Q: The target is a redoxin domain-containing protein from Bacillales, and the binder is an antibody Fv, numbered sequentially along each chain.

Target: MKLKETMPEFKGATGWLNRKVRKDDLTNITIVHFWSVSCSLCKELLPKLYTIAKNYEIDLVAVHMPRQPDDEALATVKEAVRQFDIREAVFLDHNKYLTDIYNPRFVPAYYIFDKQQQLRHMQVAGSMRLIENKIQYLLRESK

Starting design: VH: QVQLVQSGAEVKKPGASVKVSCKAFGYTFTDSVIHWVRQAPGQGLEWVGWIFPANGATNYAQKFQGRVTMTRDTSISTAYMELSRLRSDDTAVYYCARDNNFLASLDIWGQGTMVTVSS VL: DIQMTQSPSSVSASVGDRVTIACRASESVYWLLNWYQQRPGKAPQLLIYAASNLQSGVPSRFSGSGSGTDFTLTINSLQPEDFATYYCQQDYSEELTFGGGTKLEIK

A model of the two together, with the target as the first chain:
Amino acid sequence: MKLKETMPEFKGATGWLNRKVRKDDLTNITIVHFWSVSCSLCKELLPKLYTIAKNYEIDLVAVHMPRQPDDEALATVKEAVRQFDIREAVFLDHNKYLTDIYNPRFVPAYYIFDKQQQLRHMQVAGSMRLIENKIQYLLRESK
Amino acid sequence: QVQLVQSGAEVKKPGASVKVSCKAFGYTFTDSVIHWVRQAPGQGLEWVGWIFPANGATNYAQKFQGRVTMTRDTSISTAYMELSRLRSDDTAVYYCARDNNFLASLDIWGQGTMVTVSS
Amino acid sequence: DIQMTQSPSSVSASVGDRVTIACRASESVYWLLNWYQQRPGKAPQLLIYAASNLQSGVPSRFSGSGSGTDFTLTINSLQPEDFATYYCQQDYSEELTFGGGTKLEIK
């Protein structure tokens, strides 16, 4: 994806965990973040992401992107969602529908959309402080 | 096409301050963090800190806390690093570098600015 | 902060040789490790990102490997233009750190 492109529809999921969402349900600044059950760095950074989400009123959508065949096992993914304490909607992307559109090269990857659902920031791992600063900027821009 | 162009060499006395500029070309200045990295003569690379041009937020290496100030002017796509209370061991080439957020790496570097601190 | 240790600090080799350079992190940086090449009198240039990915325009004789704490840069069939200093750098922590450098000298 490129900056200023519109958020893709949440179509082509092989399933959903926790809850299902549509684009029209997302009214705040939204982070779509890509993770995998086999990604230990994804697990390590999740608490920092949730601290940011708690401090600001933002929407989160988790996209599970398998990196190996064993990552596709539904029982394994359900257990990881529980262990990682993932509470937002989880889009299961085992057919790579969103993966092919977003084209994340690594996980974790973060895509930040403004309230008009335009892509304003893309980041692979890196500084959670940078993510927080971008959110603050977008909140000021919108009011 | 994408490049960072820095200000010219500086000679300073101990106790003075220096301000180095870094002008961005060929990309949207506010989309990427600018890092500052220095290299003393014959030595390795040392990270000084970064600035996010969109809002001016900074993160400084502990070693430079209280002596370094990073600013920017978005109207001219320029980042600045100011180092105060200079001493002889601040003699170094100072580089700015763009953080490619999607590669998690410093993909474009300025040409460097030599700062010499001598009595 | 995370300390990055490079070895060797210098190496002499001939054109055509295979050279390996090691980088060790004091704690896991996962795959968040970059390599830079600095030719004499020049700014550093990104060589390899995310442990093993070649930056655009970098010759295929360069390769990177490793994860966690132990990383390796390999140069196959050394060329005269590869005379430079090589730095690893971690991007996992909020405070970026570089290795001490490895100076590659051509015999």
């Amino acid at each position: 994806m490129k900056l200023k492109e519109t958020m893709p529809e949440f179509k082509g999921a092989t399933g959903w965990l926790n809850r299902k969402v549509r684009k029209d349900d997302l009214t705040n600044i939204t982070i779509v973040h890509f993770w995998s059950v086999s990604c230990s760095l994804c697990k390590e950074l999740l608490p920092k992401l949730y601290t940011i989400a708690k401090n600001y009123e933002i929407d989160l959508v988790a996209v599970h992107m398998p990196r190996q065949p064993d990552d596709e096992a539904l029982a394994t993914v359900k257990e990881a969602v529980r262990q990682f304490d993932i509470r937002e909607a989880v889009f299961l992307d085992h057919n790579k529908y969103l993966t092919d559109i977003y084209n994340p090269r690594f996980v974790p990857a973060y895509y930040i959309f403004d309230k008009q659902q335009q892509l304003r920031h893309m980041q692979v791992a890196g500084s959670m402080r940078l993510i927080e600063n971008k959110i603050q900027y977008l909140l000021r821009e919108s009011k | 096409q994408v490049q960072l162009v820095q200000s010219g060499a500086e000679v300073k006395k101990p106790g003075a301050s220096v301000k180095v500029s870094c002008k961005a070309f060929g990309y949207t200045f506010t989309d990427s963090v600018i890092h500052w990295v220095r290299q003393a003569p014959g030595q390795g690379l040392e990270w000084v800190g970064w600035i996010f041009p969109a809002n001016g937020a900074t993160n400084y290496a502990q070693k430079f806390q209280g002596r370094v100030t990073m600013t920017r002017d978005t109207s001219i796509s320029t980042a600045y690093m100011e180092l105060s209370r200079l001493r002889s061991d601040d003699t170094a080439v100072y580089y700015c570098a763009r953080d490619n957020n999607f590669l998690a790496s410093l993909d474009i570097w300025g040409q460097g600015t030599m700062v010499t601190v001598s009595s | 902060d995370i300390q990055m240790t490079q070895s060797p600090s210098s190496v002499s080799a001939s054109v055509g040789d295979r050279v390996t350079i090691a980088c060790r992190a004091s704690e896991s940086v996962y795959w968040l490790l970059n390599w830079y090449q600095q030719r004499p009198g020049k700014a550093p240039q990104l060589l390899i990102y995310a442990a093993s990915n070649l930056q655009s325009g970098v010759p295929s004789r360069f390769s990177g490997s490793g994860s966690g704490t132990d990383f390796t840069l390999t140069i196959n069939s050394l060329q005269p233009e590869d005379f430079a200093t090589y730095y690893c750098q971690q991007d996992y922590s909020e405070e970026l750190t570089f290795g001490g450098g490895t100076k590659l000298e051509i015999k």

How does this design sit?

A: All structures and binding outcomes here are computed, not measured. The heavy chain covers target Met122, Val124 and the helix carrying Arg129, Leu130 and Lys134. The light chain gathers around target Leu41, Phe106 and Ser127. This design is the first baseline.

Q: Light-chain Glu94 hydrogen-bonds to target Ser127. Could Glu94 to Tyr weaken the interaction?

A: Yes, predicted binding falls sharply. No reliable pose emerges, but a bulky ring may be unable to keep that bond.

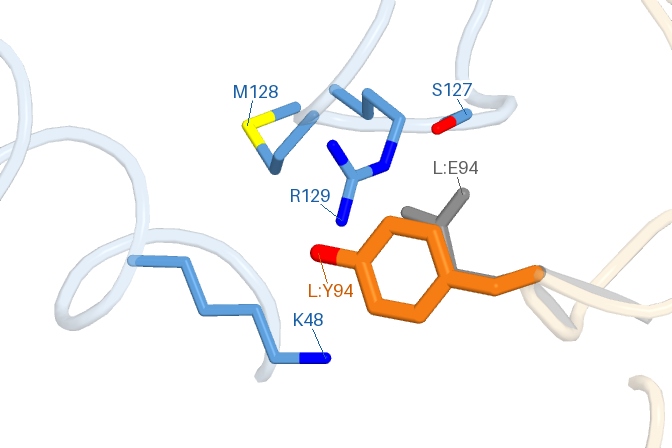
Light-chain Glu94 to Tyr, old side chain gray and new orange, with target Lys48, Ser127, Met128 and Arg129 in blue. In every panel, a dashed line is a polar contact in that particular model; the discussion ignores those that don't recur across predictions.

Q: Heavy-chain Leu103 grazes target Arg105, and light-chain Leu32 touches target Leu41 and Ala125. How does heavy-chain Leu103 to Gly, with light-chain Leu32 to Tyr and Glu94 to Asp, stack up against the baseline?

A: Far behind in predicted binding, with no dependable pose to separate the three effects.

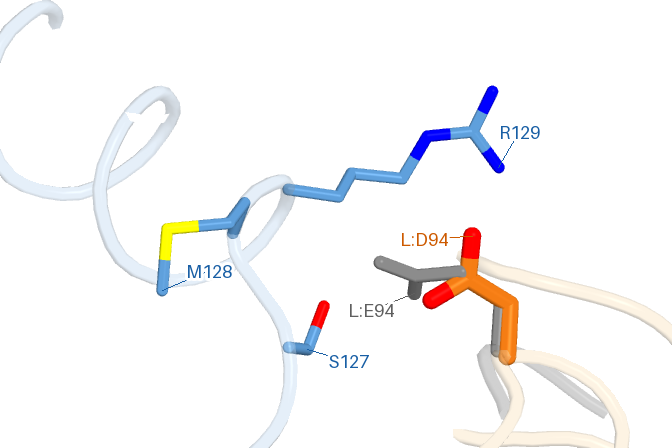
Light-chain Glu94 to Asp, overlaid on the baseline pose by target Ser127, Met128 and Arg129.

Q: Heavy-chain Asn59 hydrogen-bonds to target Arg129. Characterise the effect of Asn59 to Asp.

A: Neutral: computed binding is about the same, so Asn stays. Asp forms a salt bridge with that arginine, while heavy-chain Asp31 loses contact with target Leu3. The cost of shedding water may offset the charge pairing.

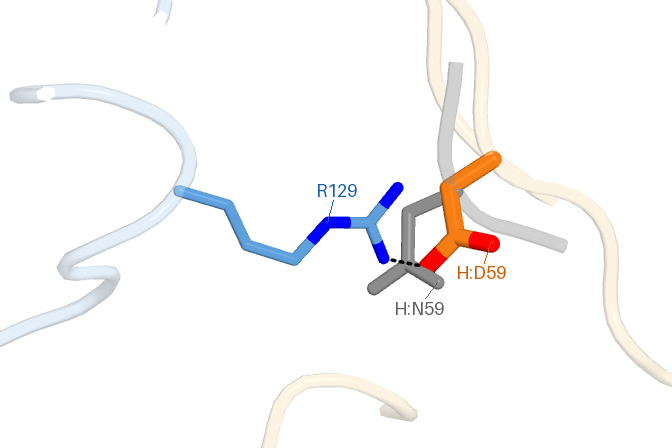
Heavy-chain Asn59 to Asp beside target Arg129.

Q: Heavy-chain Ala54 skims target Tyr137, heavy-chain Phe102 meets target Tyr111, Met122 and Val124, and light-chain Tyr30 lies against target Ser40 and Leu41. Does combining Ala54 to Met, Phe102 to Leu and Tyr30 to Glu outperform the baseline?

A: No, it is predicted to underperform badly, and its placement is uncertain. Removing two aromatic rings may cost too much packing.

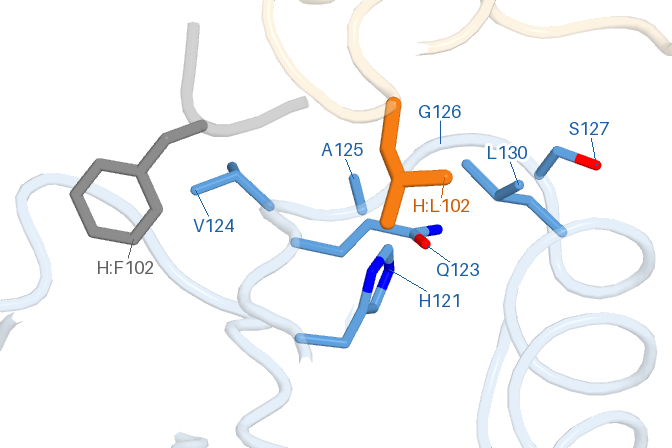
Heavy-chain Phe102 to Leu, overlaid on the baseline pose near target Gln123, Val124 and Leu130.

Q: At those same positions, true or false: heavy-chain Ala54 to Phe and Phe102 to Trp, with light-chain Tyr30 to His, loosens binding?

A: True, by a large predicted margin. Rings alone apparently do not suffice, though without a trustworthy pose the cause stays open.

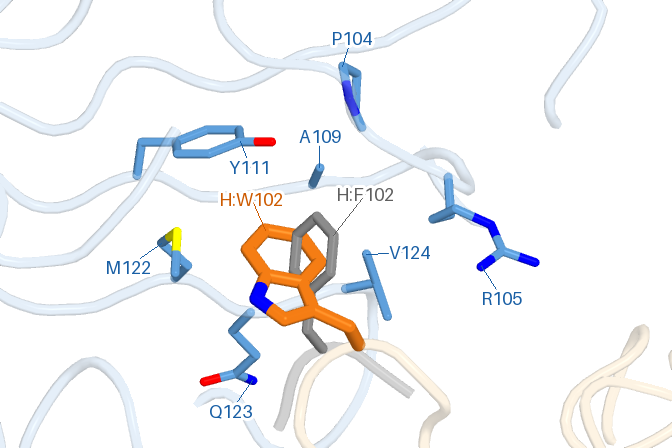
Heavy-chain Phe102 to Trp near target Tyr111, Met122 and Val124.

Q: Light-chain Tyr49 hydrogen-bonds to target Arg105 and touches Phe106, light-chain Tyr92 meets target Leu41, and heavy-chain Thr58 has no consistent contact. Could Tyr49 to Asp, Tyr92 to Val and Thr58 to Ser weaken the interaction?

A: Yes, a severe weakening is expected, with no settled pose. Losing either tyrosine's broad surface could contribute.

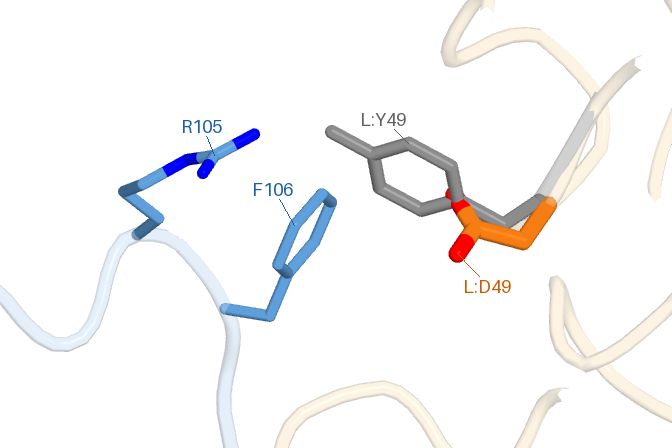
Light-chain Tyr49 to Asp by target Arg105 and Phe106.

Q: Heavy-chain Asn55 just reaches target Asn133. How does heavy-chain Asn55 to Glu and Phe102 to Tyr, plus light-chain Glu94 to Leu, compare with the baseline?

A: Behind it in the predictions. The geometry is unclear, but leucine's side chain cannot hydrogen-bond to target Ser127, which is one possible cost.

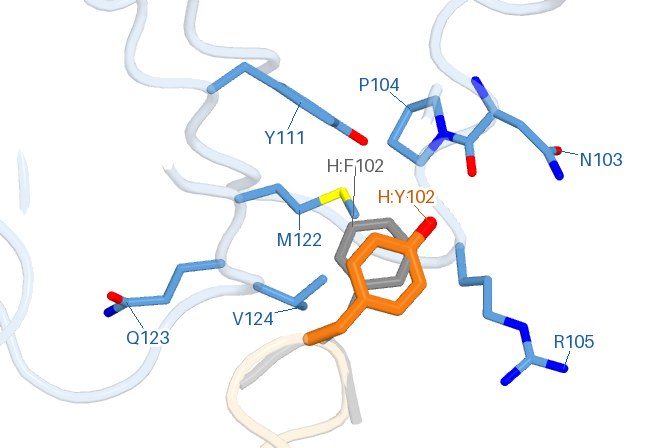
Heavy-chain Phe102 to Tyr near target Arg105, Tyr111 and Met122.

Q: Heavy-chain Val33 rests on target Leu130. Characterise heavy-chain Val33 to Tyr and Asn59 to Gln, with light-chain Glu94 to Thr.

A: Strongly unfavourable for modelled binding, and no clear pose results. Tyrosine might crowd that leucine, or threonine might fall short of target Ser127.

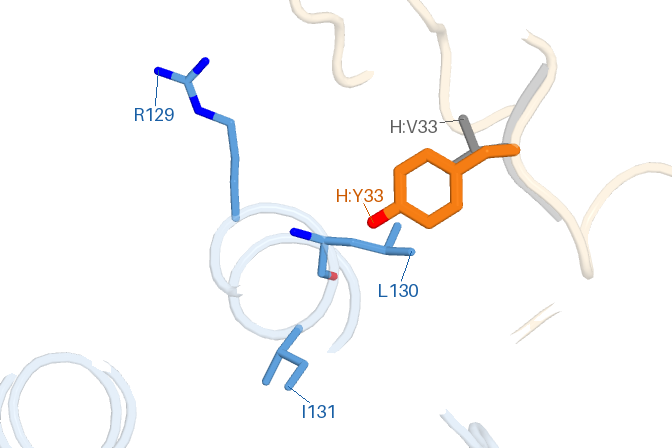
Heavy-chain Val33 to Tyr, overlaid on the baseline pose by target Arg129, Leu130 and Ile131.

Q: Does light-chain Tyr49 to Trp alone, at the framework position facing target Arg105 and Phe106, outperform the baseline?

A: No, it is predicted to do far worse, and cannot be placed reliably. Tryptophan is larger and lacks the hydroxyl, so both fit and hydrogen bonding may suffer.

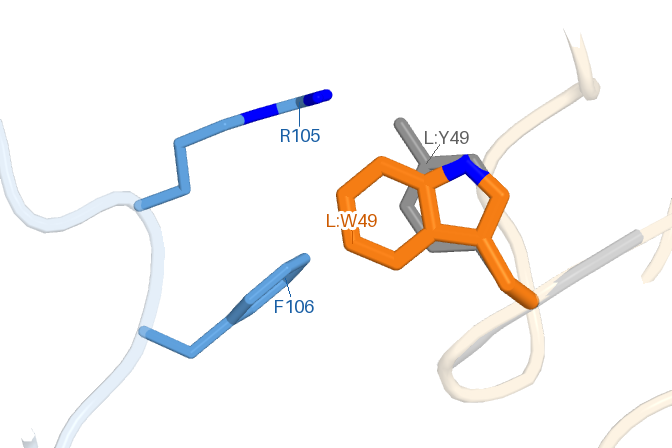
Light-chain Tyr49 to Trp, overlaid on the baseline pose by target Arg105 and Phe106.

Q: True or false: light-chain Tyr30 to Met, where the ring touches target Ser40 and Leu41, binds less tightly?

A: True, much less tightly by prediction, with the pose unresolved. Flexible methionine probably substitutes poorly for a flat, rigid ring.

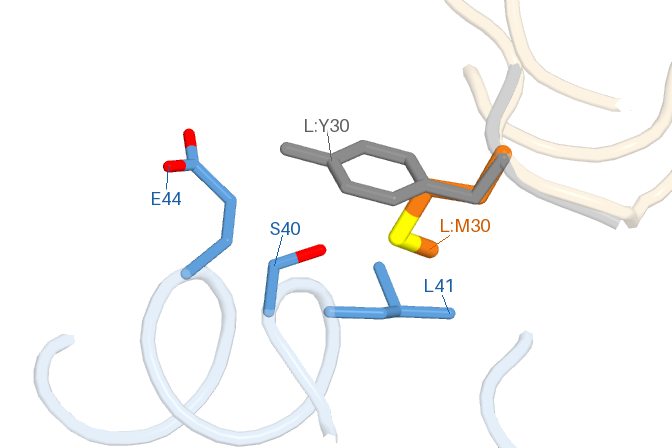
Light-chain Tyr30 to Met, overlaid on the baseline pose by target Ser40, Leu41 and Glu44.

Q: Heavy-chain Phe52 lies against target Leu130, Asn133 and Lys134. Could Phe52 to Asp weaken the interaction?

A: Unlikely; it is predicted to strengthen it greatly, and becomes the baseline. Asp keeps the Leu130 contact and forms a salt bridge with Lys134, whose charge probably suits a carboxylate better than a ring.

Elsewhere, heavy-chain Asn55 gains target Tyr137, light-chain Tyr30 gains target Glu44, and light-chain Glu94 hydrogen-bonds to the backbone of target Met128. Heavy-chain Trp50 loses target Arg129.

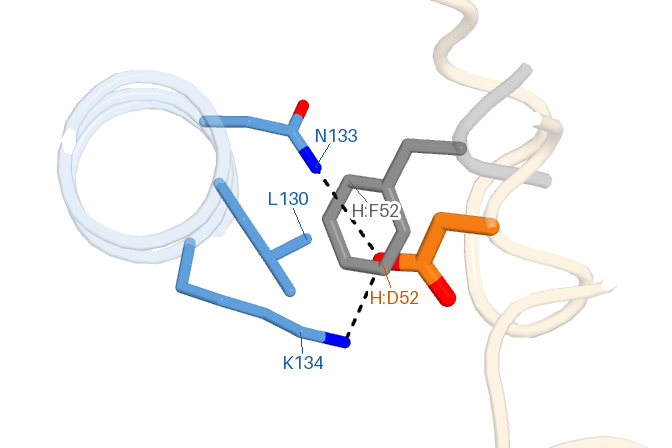
Heavy-chain Phe52 to Asp among target Leu130, Asn133 and Lys134.

Q: Heavy-chain Asn55 and Ala57 now touch target Tyr137 and Asn133 respectively, and light-chain Glu94 bonds to target Ser127 and the Met128 and Arg129 backbone. How does the combination of Asn55 to Phe, Ala57 to Phe and Glu94 to Asp stack up?

A: Behind the baseline in computed binding. Both rings keep those neighbours, and heavy-chain Phe55 adds target Arg140. Asp holds Ser127 but loses the backbone bonds, plausibly because it is one carbon shorter. Light-chain Tyr30 also loses a hydrogen bond to target Glu44, and no single cause is isolated.

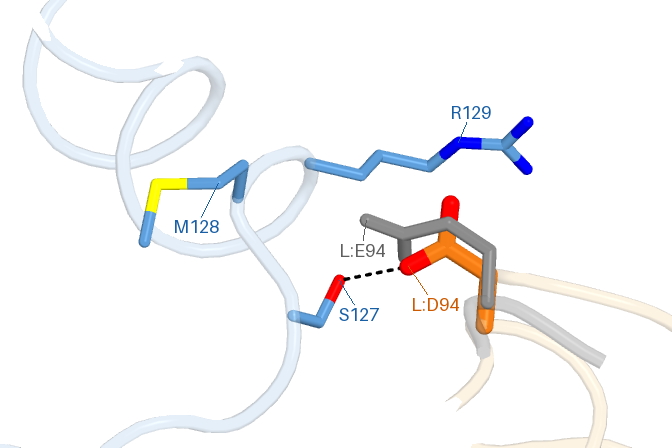
Light-chain Glu94 to Asp beside target Ser127, Met128 and Arg129.

Q: Characterise light-chain Leu32 to Tyr, Tyr49 to Ile and Glu94 to Pro, at the contacts with target Leu41, Arg105 and Ser127 respectively.

A: Very unfavourable: predicted binding suffers heavily, leaving no credible pose. The trial adds bulk and removes two hydrogen-bonding side chains, any of which could matter.

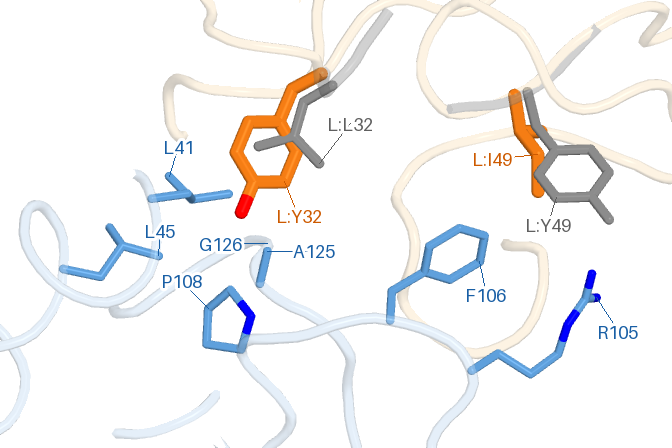
Light-chain Leu32 to Tyr and Tyr49 to Ile, overlaid on the baseline pose near target Leu41, Arg105, Phe106 and Ala125.

Q: Heavy-chain Asn101 touches target Gln123 and shares a backbone hydrogen bond with target Val124. Does Asn101 to Leu outperform the baseline?

A: Yes, by a wide predicted margin, and it is carried forward. Leucine keeps both contacts and adds target Leu130, although light-chain Glu94 stops resting against target Arg129. The gain likely comes from burying more hydrophobic surface while preserving the backbone bond.

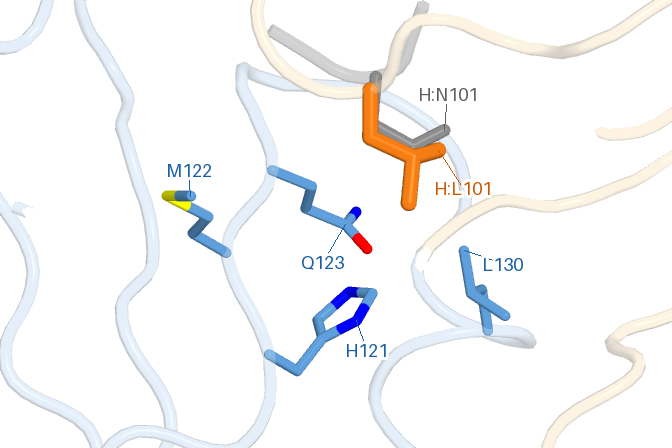
Heavy-chain Asn101 to Leu near target Gln123 and Leu130.

Q: Light-chain Tyr30 now touches target Ser40 and Leu41 and hydrogen-bonds to Glu44. True or false: Tyr30 to Met binds less tightly than this baseline?

A: True, modelled binding is weaker. Methionine reaches all three residues but loses the hydrogen bond, and may fit less snugly than a ring.

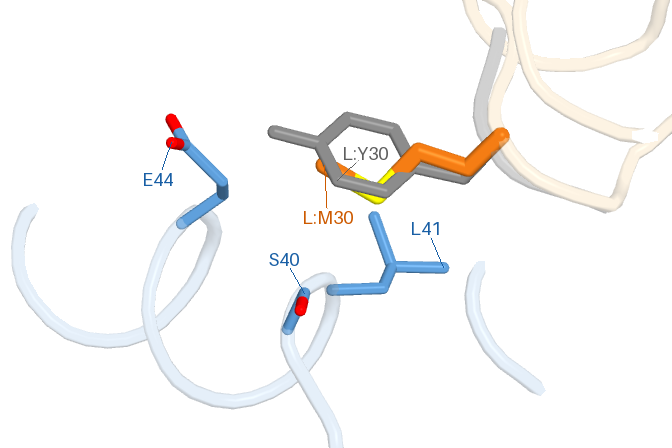
Light-chain Tyr30 to Met beside target Ser40, Leu41 and Glu44.

Q: Light-chain Leu32 still sits against target Leu41 and Ala125. Could Leu32 to Tyr alone weaken the interaction?

A: Yes, the expected loss is large. There is no convincing pose, but the space seems too tight for tyrosine, which may also have hurt the earlier combinations containing this replacement.

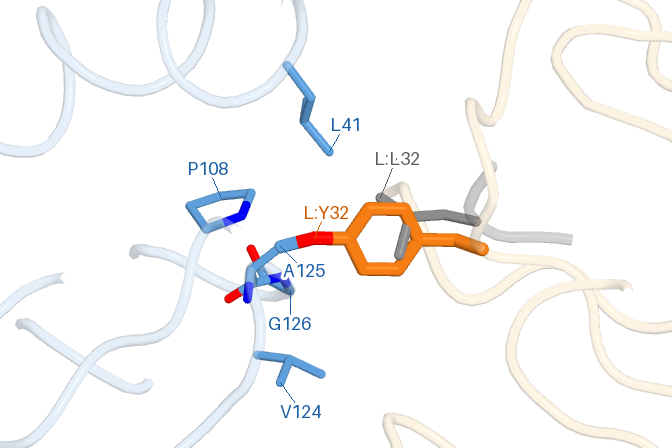
Light-chain Leu32 to Tyr near target Leu41, Pro108 and Ala125.

Q: Heavy-chain Ala54 now brushes target Lys134 and Tyr137, heavy-chain Phe102 meets target Pro104, Arg105 and Met122, and light-chain Tyr30 still bonds to target Glu44. Characterise Ala54 to Glu, Phe102 to Gln and Tyr30 to Phe together.

A: Favourable: predicted binding improves, and all three join the baseline. Glu forms salt bridges with target Arg120 and Lys134 and leans on Tyr137. Gln retains only target Met122, while Phe touches target Ser40, Leu41 and Glu44 without the hydrogen bond. The new charge pairs may outweigh the lost contacts, but no replacement can be credited alone.

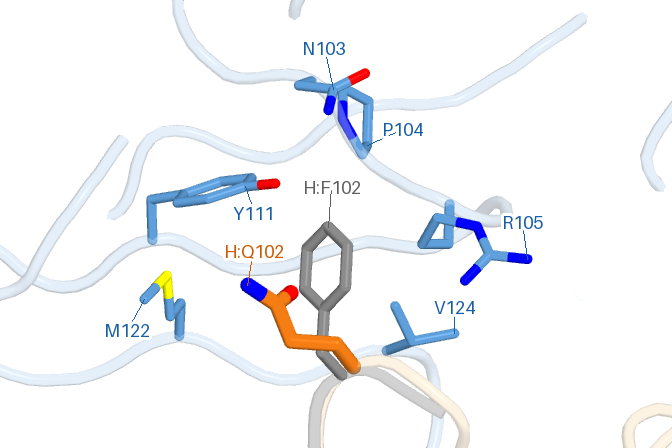
Heavy-chain Phe102 to Gln near target Pro104, Arg105 and Met122.

Q: Which design ranks highest overall?

A: The one carrying heavy-chain Asp52, Glu54, Leu101 and Gln102 with light-chain Phe30. Its predicted binding is far better than the starting design's, and its interface is confidently modelled.

Final design: VH: QVQLVQSGAEVKKPGASVKVSCKAFGYTFTDSVIHWVRQAPGQGLEWVGWIDPENGATNYAQKFQGRVTMTRDTSISTAYMELSRLRSDDTAVYYCARDNLQLASLDIWGQGTMVTVSS VL: DIQMTQSPSSVSASVGDRVTIACRASESVFWLLNWYQQRPGKAPQLLIYAASNLQSGVPSRFSGSGSGTDFTLTINSLQPEDFATYYCQQDYSEELTFGGGTKLEIK

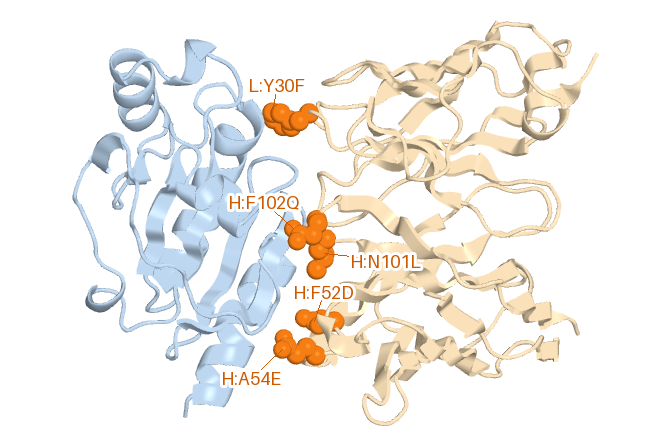
The final complex, target pale blue and binder pale orange, with side chains that differ from the start as orange spheres.

Q: What does this target want from a binder?

A: The predictions most clearly favour an acid at heavy-chain 52, facing target Lys134, and a leucine at heavy-chain 101, reaching target Leu130. A second acid at heavy-chain 54 and glutamine at 102 have support only in combination.

On the light chain, they favour Tyr or Phe at 30 and leucine at 32 around target Leu41, tyrosine at 49 against target Arg105 and Phe106, and glutamate at 94, long enough to reach the backbone of the target's Ser127 loop. The light-chain replacements to avoid, each predicted to weaken binding on its own, are Tyr30 to Met and the bulkier Leu32 to Tyr, Tyr49 to Trp and Glu94 to Tyr.